Designing a minibinder against TsaE

The binder covers a surface of loops, edged by short stretches of helix and strand, that mixes aromatic, aliphatic and charged side chains. This surface belongs to the tRNA threonylcarbamoyladenosine biosynthesis protein TsaE from Proteinivoraceae. All structures and binding outcomes here are computed by a model, and none is measured.

Target sequence: MNFRFNHMKETQDFGKKIGELLKKGDILLLDGDLGAGKTTFTQGIAKGLGIDSYVKSPTFTYVIEYNGRIPLYHFDLYRLQNPEEIYDLGFDDYLEQGVLVMEWGALAQELLQQEHIPYIKITIDKTGENQRELKIVDTARGKELTKELE

Starting binder, 83 residues: QIIPLSSIEFKSESQEEKFQEMFYAIYGKHRPELHVVRMKAFSEAKAKGLSNKEALEVVEMAELEFLMENRPDDMDELYAILQ

The two are predicted to dock like this:
């Protein structure tokens, strides 16, 4: 399902709606180029999870932990080469403890499928200077999420 | 004296994006070697009883040390973005 935004506030507001629907144990694989609004969207998710802290990119720390109504674990997978390396970031310690958001998450997809772990996949594309298109990919959990948005 | 990249406070989103883009480009030149550095540093930290967060801080410093030694001019250019 595709959504179009004309301002980054809309991206953040949509992130909040998603965060309010997420449950402990949910994993969100988030893709998009630099400047597409991944951090703005994730800040929205954090607000929906009851987290008021500033959310920053985990580029330089691999993983950032936030406490709230439901904990948020924010990953950057860019530097990893193999899916198994996710365990070097402490993946199994975070699983089922809160919501995981994984930037550059395509690497994790095969592992999650092999382990039968449900996930949500979202892409954000820049379609103009202030325009974004967000896609929720039709995974089993993604379909549940989009029905709740309707 | 290696300053953690995670401690940097950027003046703008534009500065941060430029810095991230250049960092990823430099990192990409040595991805196989940095994988080995990361695995070794993480495993050793966990063997000492460090938490995952503490182990990843050790990894960050080990990767930065590698890049400073092997790409000093590139790393100088990267930090120049911060002015």
């Amino acid at each position: 399902m595709n959504f179009r935004f004309n301002h980054m506030k809309e991206t953040q507001d949509f992130g909040k709606k998603i965060g309010e629907l997420l449950k402990k144990g949910d994993i969100l694989l988030l893709d998009g180029d630099l400047g597409a609004g991944k951090t703005t969207f994730t800040q929205g998710i954090a607000k929906g999870l009851g987290i008021d802290s500033y959310v920053k990119s985990p580029t330089f720390t691999y993983v950032i932990e936030y406490n709230g109504r439901i904990p948020l674990y924010h990953f950057d997978l860019y530097r990893l080469q193999n899916p198994e390396e996710i365990y070097d970031l402490g993946f199994d310690d975070y699983l089922e403890q809160g919501v995981l958001v994984m930037e550059w998450g395509a690497l994790a997809q095969e592992l999650l499928q092999q382990e039968h772990i449900p996930y949500i996949k979202i892409t954000i594309d820049k379609t103009g200077e202030n325009q974004r298109e967000l896609k929720i990919v039709d995974t089993a959990r993604g379909k549940e999420l989009t029905k709740e948005l309707e | 004296q290696i300053i953690p990249l995670s401690s940097i406070e950027f003046k703008s989103e534009s500065q941060e994006e430029k810095f991230q883009e250049m960092f990823y480009a430099i990192y990409g030149k040595h991805r196989p070697e940095l994988h080995v550095v990361r695995m070794k540093a993480f495993s050793e930290a966990k063997a000492k009883g460090l938490s995952n967060k503490e182990a990843l801080e050790v990894v960050e410093m080990a990767e930065l040390e590698f890049l400073m030694e092997n790409r000093p001019d590139d790393m100088d250019e990267l930090y120049a973005i911060l002015q």

Each step makes replacements in the parent, the best design so far. Replacements are always in the binder, and residues of TsaE are marked as the target's.

1. Q: Binder F23 packs on target F60 and R79, F42 on target D88, and E63 forms a salt bridge with target R79. What do F23H, F42Y and E63R do?
A: Predicted binding is reduced. H23 loses target R79, while R63 puts a positive charge beside it, probably turning attraction into repulsion.

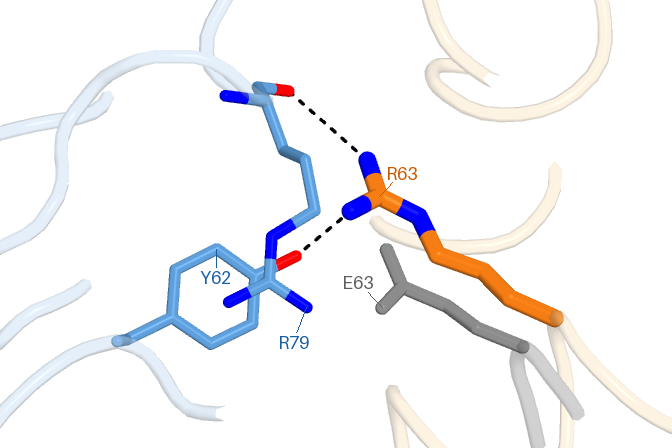
E63R near target Y62 and R79, with the old side chain gray, the new one orange and target residues blue. These views use one predicted model apiece and draw its polar contacts as dashes; the discussion ignores those that don't recur across predictions.

2. Q: L5 touches target F60, Y27 lies against target R79, and R31 hydrogen-bonds to the backbone of target Y78. How do L5A, Y27R and R31F fare?
A: They are predicted to be damaging. F31 finds no steady contact, and R27, despite a new backbone bond, brings like charge close to target R79. Either could contribute.

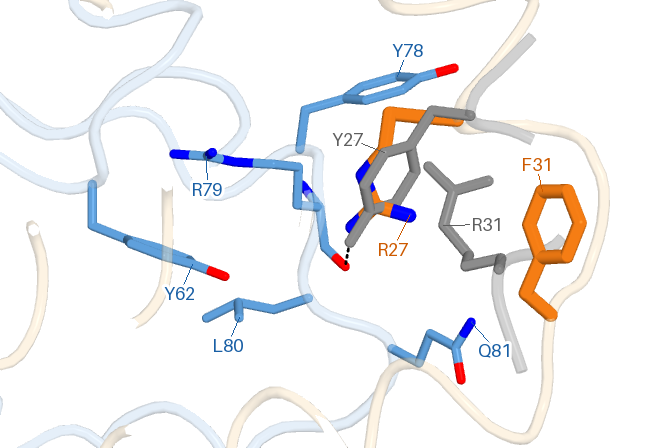
R31F and Y27R with target Y78, R79 and Q81.

3. Q: F23 rests on target F60 and R79, Y24 hydrogen-bonds to target T59 and D76, and E60 grazes target F60. What follows from F23Y, Y24G and E60R?
A: Predicted binding is greatly reduced, and the model cannot place the binder reliably. Glycine removes the ring and hydroxyl of Y24 and favors helices poorly, making it a plausible cause.

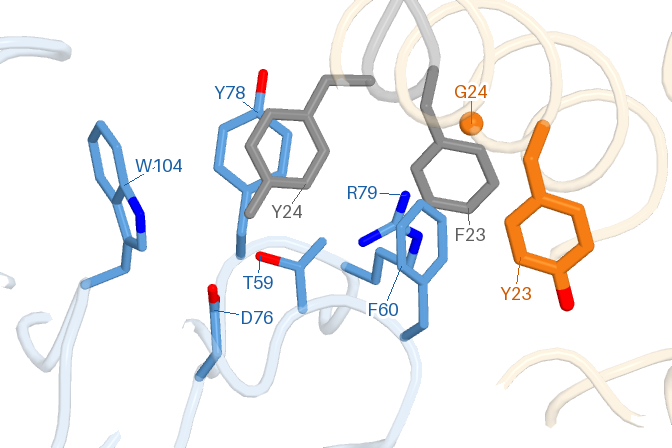
Y24G and F23Y with target T59, F60, D76 and R79.

4. Q: F23 contacts target F60, R31 the backbone of target Y78, and R38 pairs with target E85. What about F23H, R31N and R38F?
A: The set is predicted to be severely damaging, with no trustworthy binding arrangement. Losing two long arginines, and with them a salt bridge, may explain it.

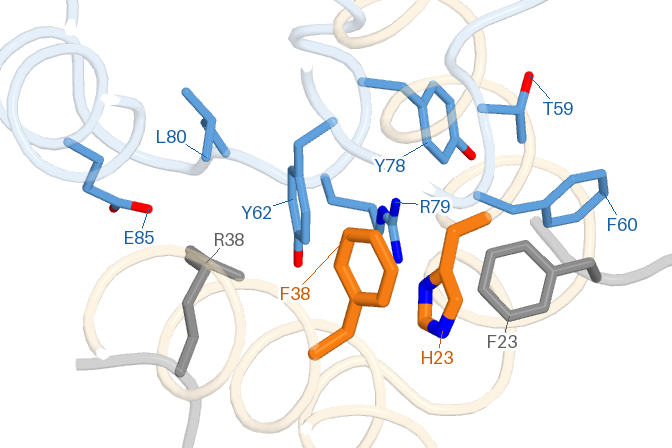
R38F and F23H with target F60, Y62, R79 and E85.

5. Q: L5 touches target F60, E60 barely reaches it, and F42 lies on target D88. What is the effect of L5Q, F42W and E60M?
A: Predicted binding is essentially unchanged, so the parent stays. Q5 and W42 keep the same partners, and M60 meets target T61. Gains may offset the loss of the contact between H35 and target E85.

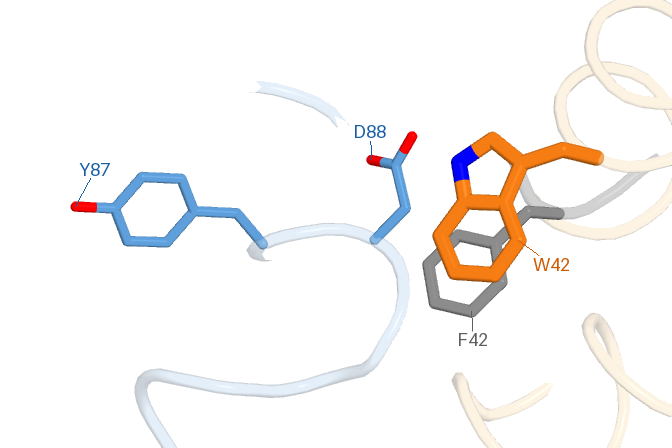
F42W beside target Y87 and D88.

6. Q: In helix 1, F19 packs on target F60 and E21 brushes target L34, while Y79 in helix 3 has no steady partner. How do F19M, E21A and Y79F perform?
A: Predicted binding is improved, and all three are carried forward. M19 still meets target F60, and Y24 gains a hydrogen bond to target W104. Flexible methionine may let the helix settle better, but no replacement is isolated.

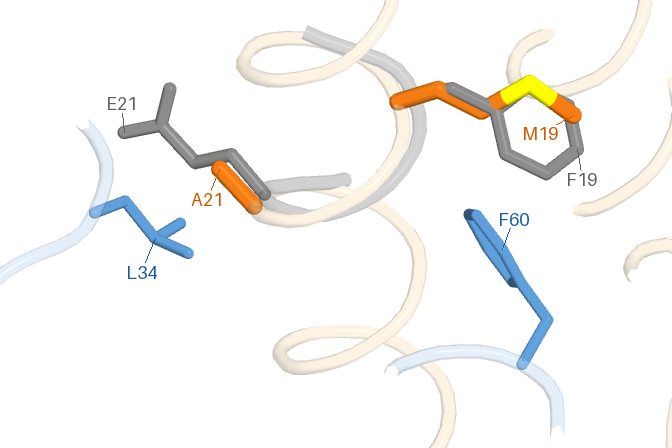
F19M and E21A with target L34 and F60.

7. Q: E16 grazes target S57, R31 bonds to the backbone of target Y78, and E63 pairs with target R79. What happens with E16N, R31H and E63Y?
A: Predicted binding is sharply reduced. H31 touches target Q81 and Y63 bonds to target Y62, but the backbone bond and salt bridge are gone, which likely accounts for the drop.

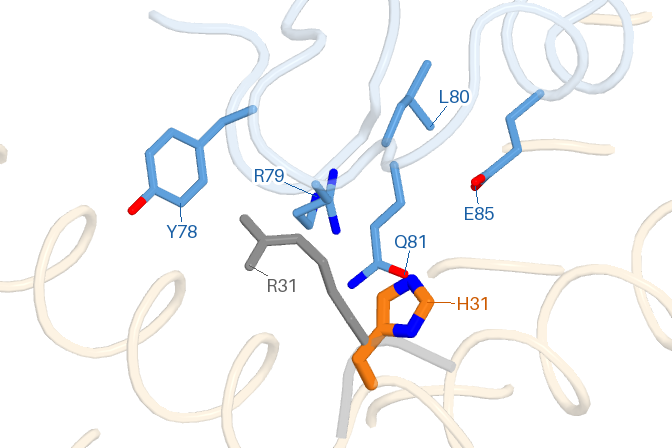
R31H with target Y78, R79 and Q81.

8. Q: S6 and R31 bond to target K56 and Y78 respectively, and E63 pairs with target R79. What do S6M, R31A and E63K bring?
A: They are predicted to be very damaging, and the binder's placement becomes uncertain. Alanine is presumably too short to replace R31, and lysine would repel target R79.

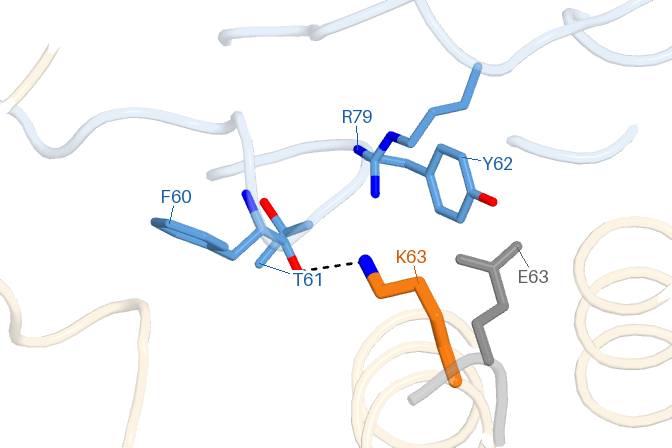
E63K with target Y62 and R79.

9. Q: S6 bonds to target K56, Y24 to target T59, D76 and W104, and R38 pairs with target E85. How do S6T, Y24F and R38H compare?
A: Predicted binding is greatly reduced. T6 keeps its contacts. F24 retains the ring packing but loses all three hydrogen bonds, and H38 loses the salt bridge, suggesting that packing alone is insufficient.

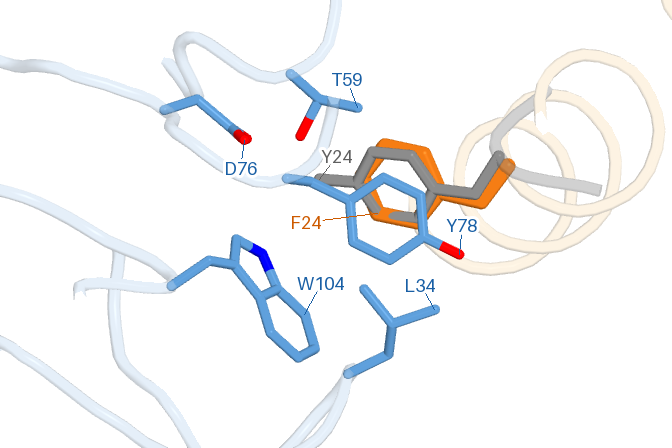
Y24F with target T59, D76, Y78 and W104.

10. Q: S6 bonds to target K56, Q20 to target S57 and T59, and P32 skims target Q81. What results from S6Q, Q20T and P32T?
A: Predicted binding is reduced. Q6 preserves the bond, which uses its backbone. T20 loses both hydrogen bonds and its contact with target F60, probably for lack of reach.

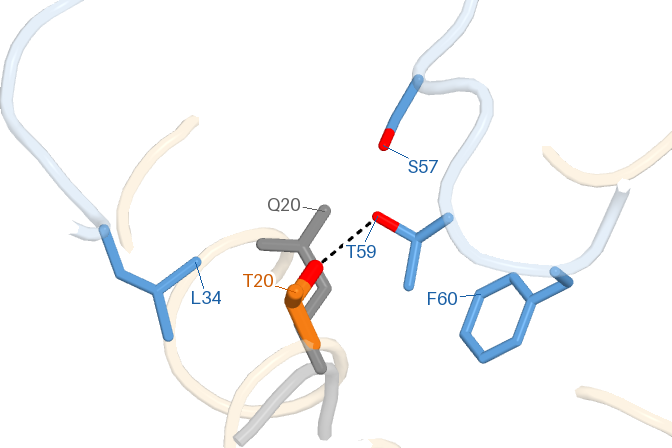
Q20T with target L34, S57, T59 and F60.

11. Q: A21 and M39 lightly touch target L34 and D88 respectively, and R38 engages target Y62 and E85. What of A21I, R38I and M39H?
A: This combination is predicted to be damaging. H39 gains a hydrogen bond to target D88, but I38 only packs on target Y62. The lost polar contacts of R38 seem to outweigh the gain.

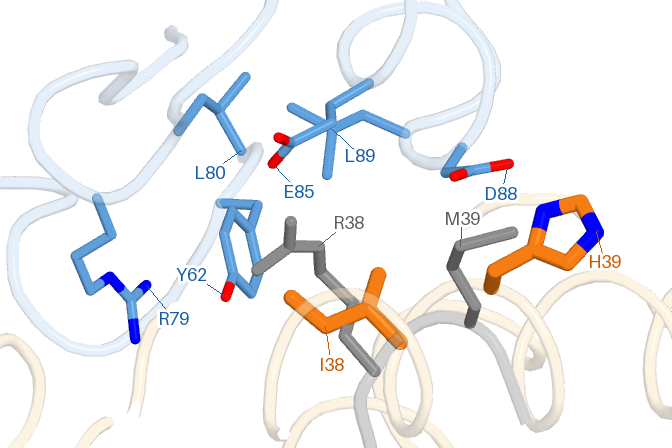
R38I and M39H with target Y62, E85 and D88.

12. Q: S7 and E13 have no steady partners, and H35 lies against target E85. How do S7A, E13D and H35A fare?
A: They are predicted to be advantageous and join the parent. A35 touches target Q81, E17 reaches target L34, and Y24 adds a backbone bond to target Y78. A smaller residue at 35 may allow a closer fit, though the credit cannot be divided.

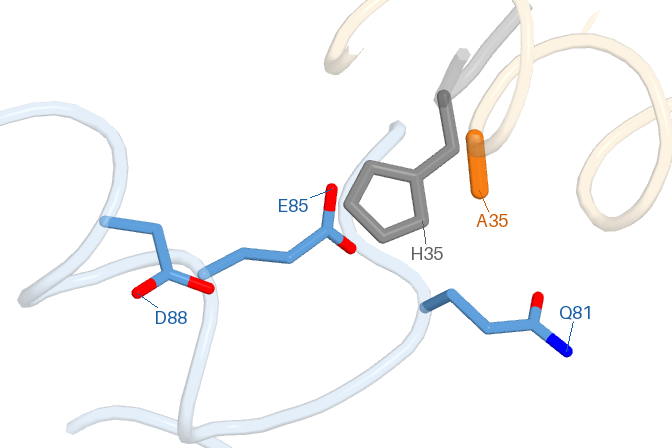
H35A with target Q81, E85 and D88.

13. Q: S6 bonds to target K56, E16 grazes target S57, and R31 engages target Y78 through Q81. What do S6K, E16R and R31I do?
A: Predicted binding is strongly reduced. The binder shifts, R16 forms salt bridges with target D76 and E103, and L5, F10 and M19 all leave target F60. The new pairs apparently cannot repay this and the lost backbone bond of R31.

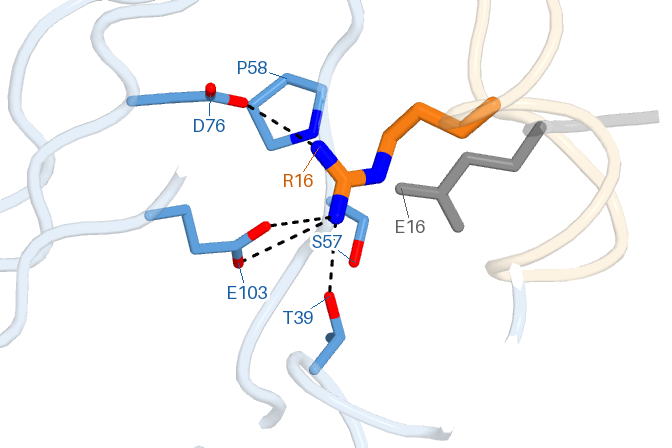
E16R with target T39, S57, D76 and E103, the two binders superimposed.

14. Q: F10 packs on target F60, M22 has no steady partner, and A35 touches target Q81. What follows from F10H, M22K and A35H?
A: Predicted binding is reduced. H35 bonds to target E85, but H10 hardly reaches target F60. Thinner hydrophobic cover there, or the added bulk at 35, may be responsible.

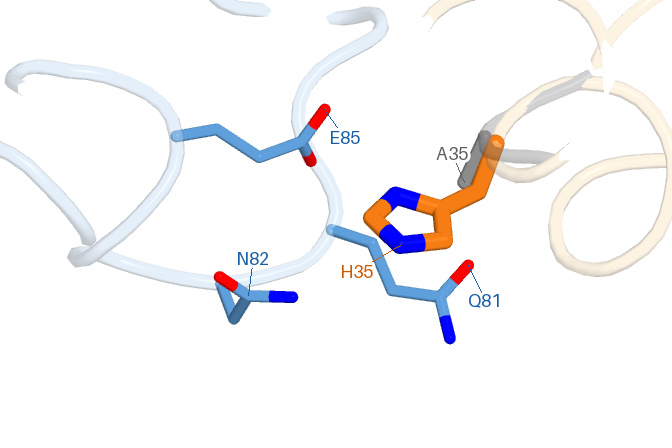
A35H with target Q81, N82 and E85.

15. Q: A21 brushes target L34, Y24 bonds to target T59, D76 and W104, and L56 packs on target Y62, L89 and F91. What about A21Y, Y24S and L56I?
A: The prediction is severe damage. Y21 packs on target L34, but S24 touches only target Y78, and I56 loses target F91. Serine's hydroxyl is probably too close to the backbone to substitute for tyrosine's.

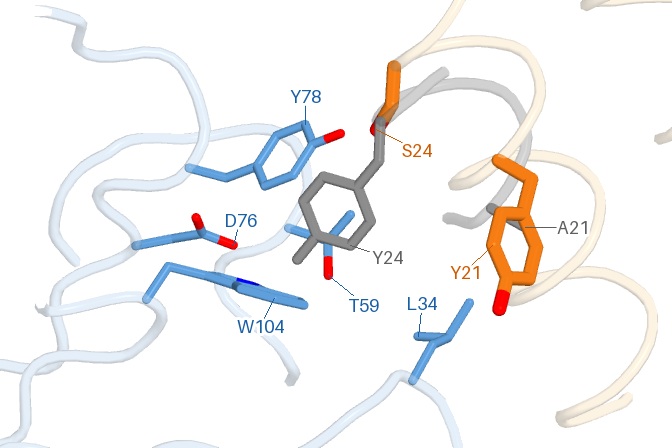
Y24S and A21Y with target L34, T59, D76 and W104.

16. Q: L5 and F23 both contact target F60, and F42 rests on target L89. How do L5Q, F23Y and F42L perform?
A: Predicted binding is greatly reduced, although Y23 adds a bond to target R79. L42 moves to target D88, and Q5, S6 and F10 lose target F60. L5Q was tolerated in step 5, so its effect may depend on the surrounding residues.

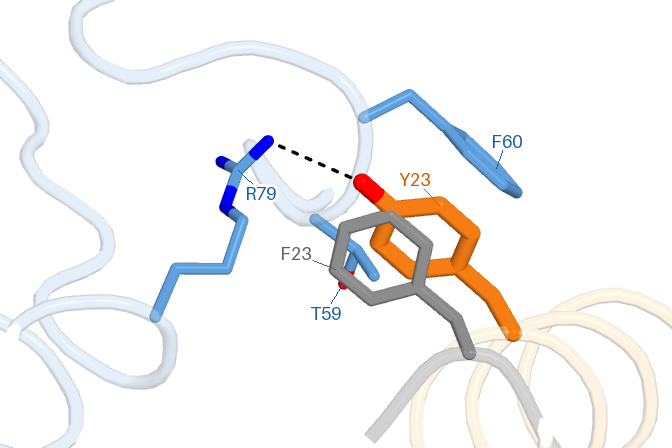
F23Y with target T59, F60 and R79.

17. Q: F23 packs on target T59, F60 and R79, P32 skims target Q81, and L56 meets target Y62, L89 and F91. What do F23V, P32F and L56F bring?
A: They are predicted to be highly damaging. V23 keeps its partners, F56 trades target F91 for V63, and both Y24 and R31 lose bonds to target Y78. The altered shapes may unseat helix 1.

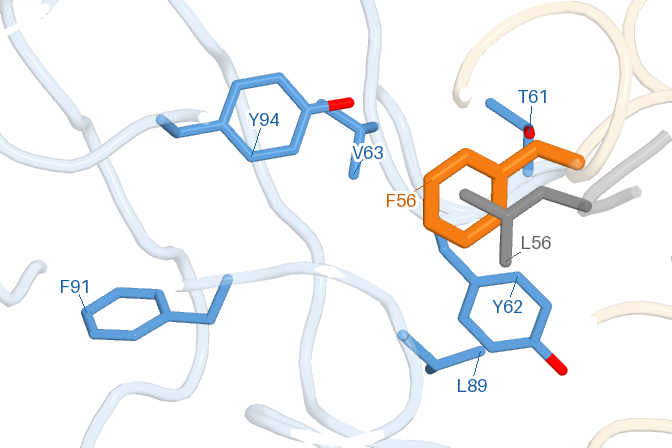
L56F with target Y62, V63, L89 and F91.

18. Q: P32 grazes target Q81, M39 lies on target D88 and L89, and L56 reaches target F91. What happens with P32S, M39Y and L56Y?
A: Predicted binding is sharply reduced. S32 and Y39 have no steady contacts, and Y56 touches target D88 instead of F91. Two larger rings may fit this hydrophobic patch poorly.

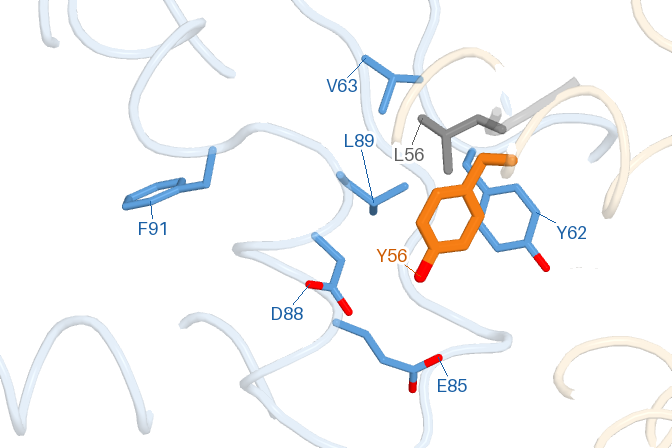
L56Y with target Y62, D88, L89 and F91.

19. Q: E17 touches target L34, M19 packs on target F60, and K53 barely reaches target E65. How do E17V, M19F and K53R fare?
A: Predicted binding is reduced. V17 and F19 keep their partners, and R53 gains a salt bridge with target E65, while F23 loses target R79. These contacts offer no clear explanation.

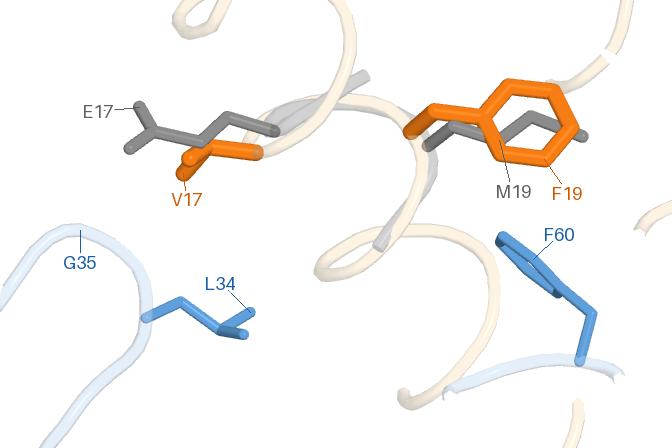
E17V and M19F with target L34, G35 and F60.

The best design comes from step 12 and carries S7A, E13D, F19M, E21A, H35A and Y79F. Its predicted binding is greatly improved over the start, and its interface is modelled with confidence.

Final binder: QIIPLSAIEFKSDSQEEKMQAMFYAIYGKHRPELAVVRMKAFSEAKAKGLSNKEALEVVEMAELEFLMENRPDDMDELFAILQ

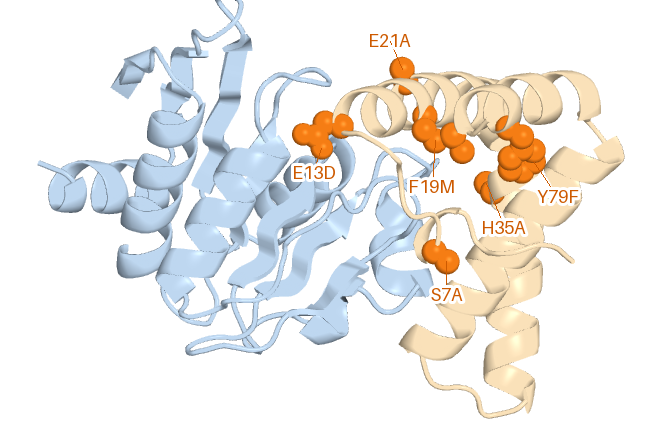
The final complex, with the target pale blue, the binder pale orange and side chains that differ from the start as orange spheres.

What does this target want? Since replacements come in threes, preferences at single positions remain inferences. The predictions favor tyrosine at binder position 24, bonding to target T59, D76 and W104, and glutamine at 20, reaching target S57 and T59. They favor arginine at 31 for the backbone of target Y78, arginine at 38 for target E85, and glutamate at 63 for target R79. Hydrophobic L5, F10, M19 and F23 cover target F60, leucine at 56 suits target Y62, L89 and F91, and a small residue at 35 appears to fit well.

The predictions argue against positive charge at 27 or 63, removing the hydroxyl at 24, shortening the arginines, and aromatic rings at 56. In these models, a new hydrogen bond or salt bridge does not make up for disturbing the main contacts.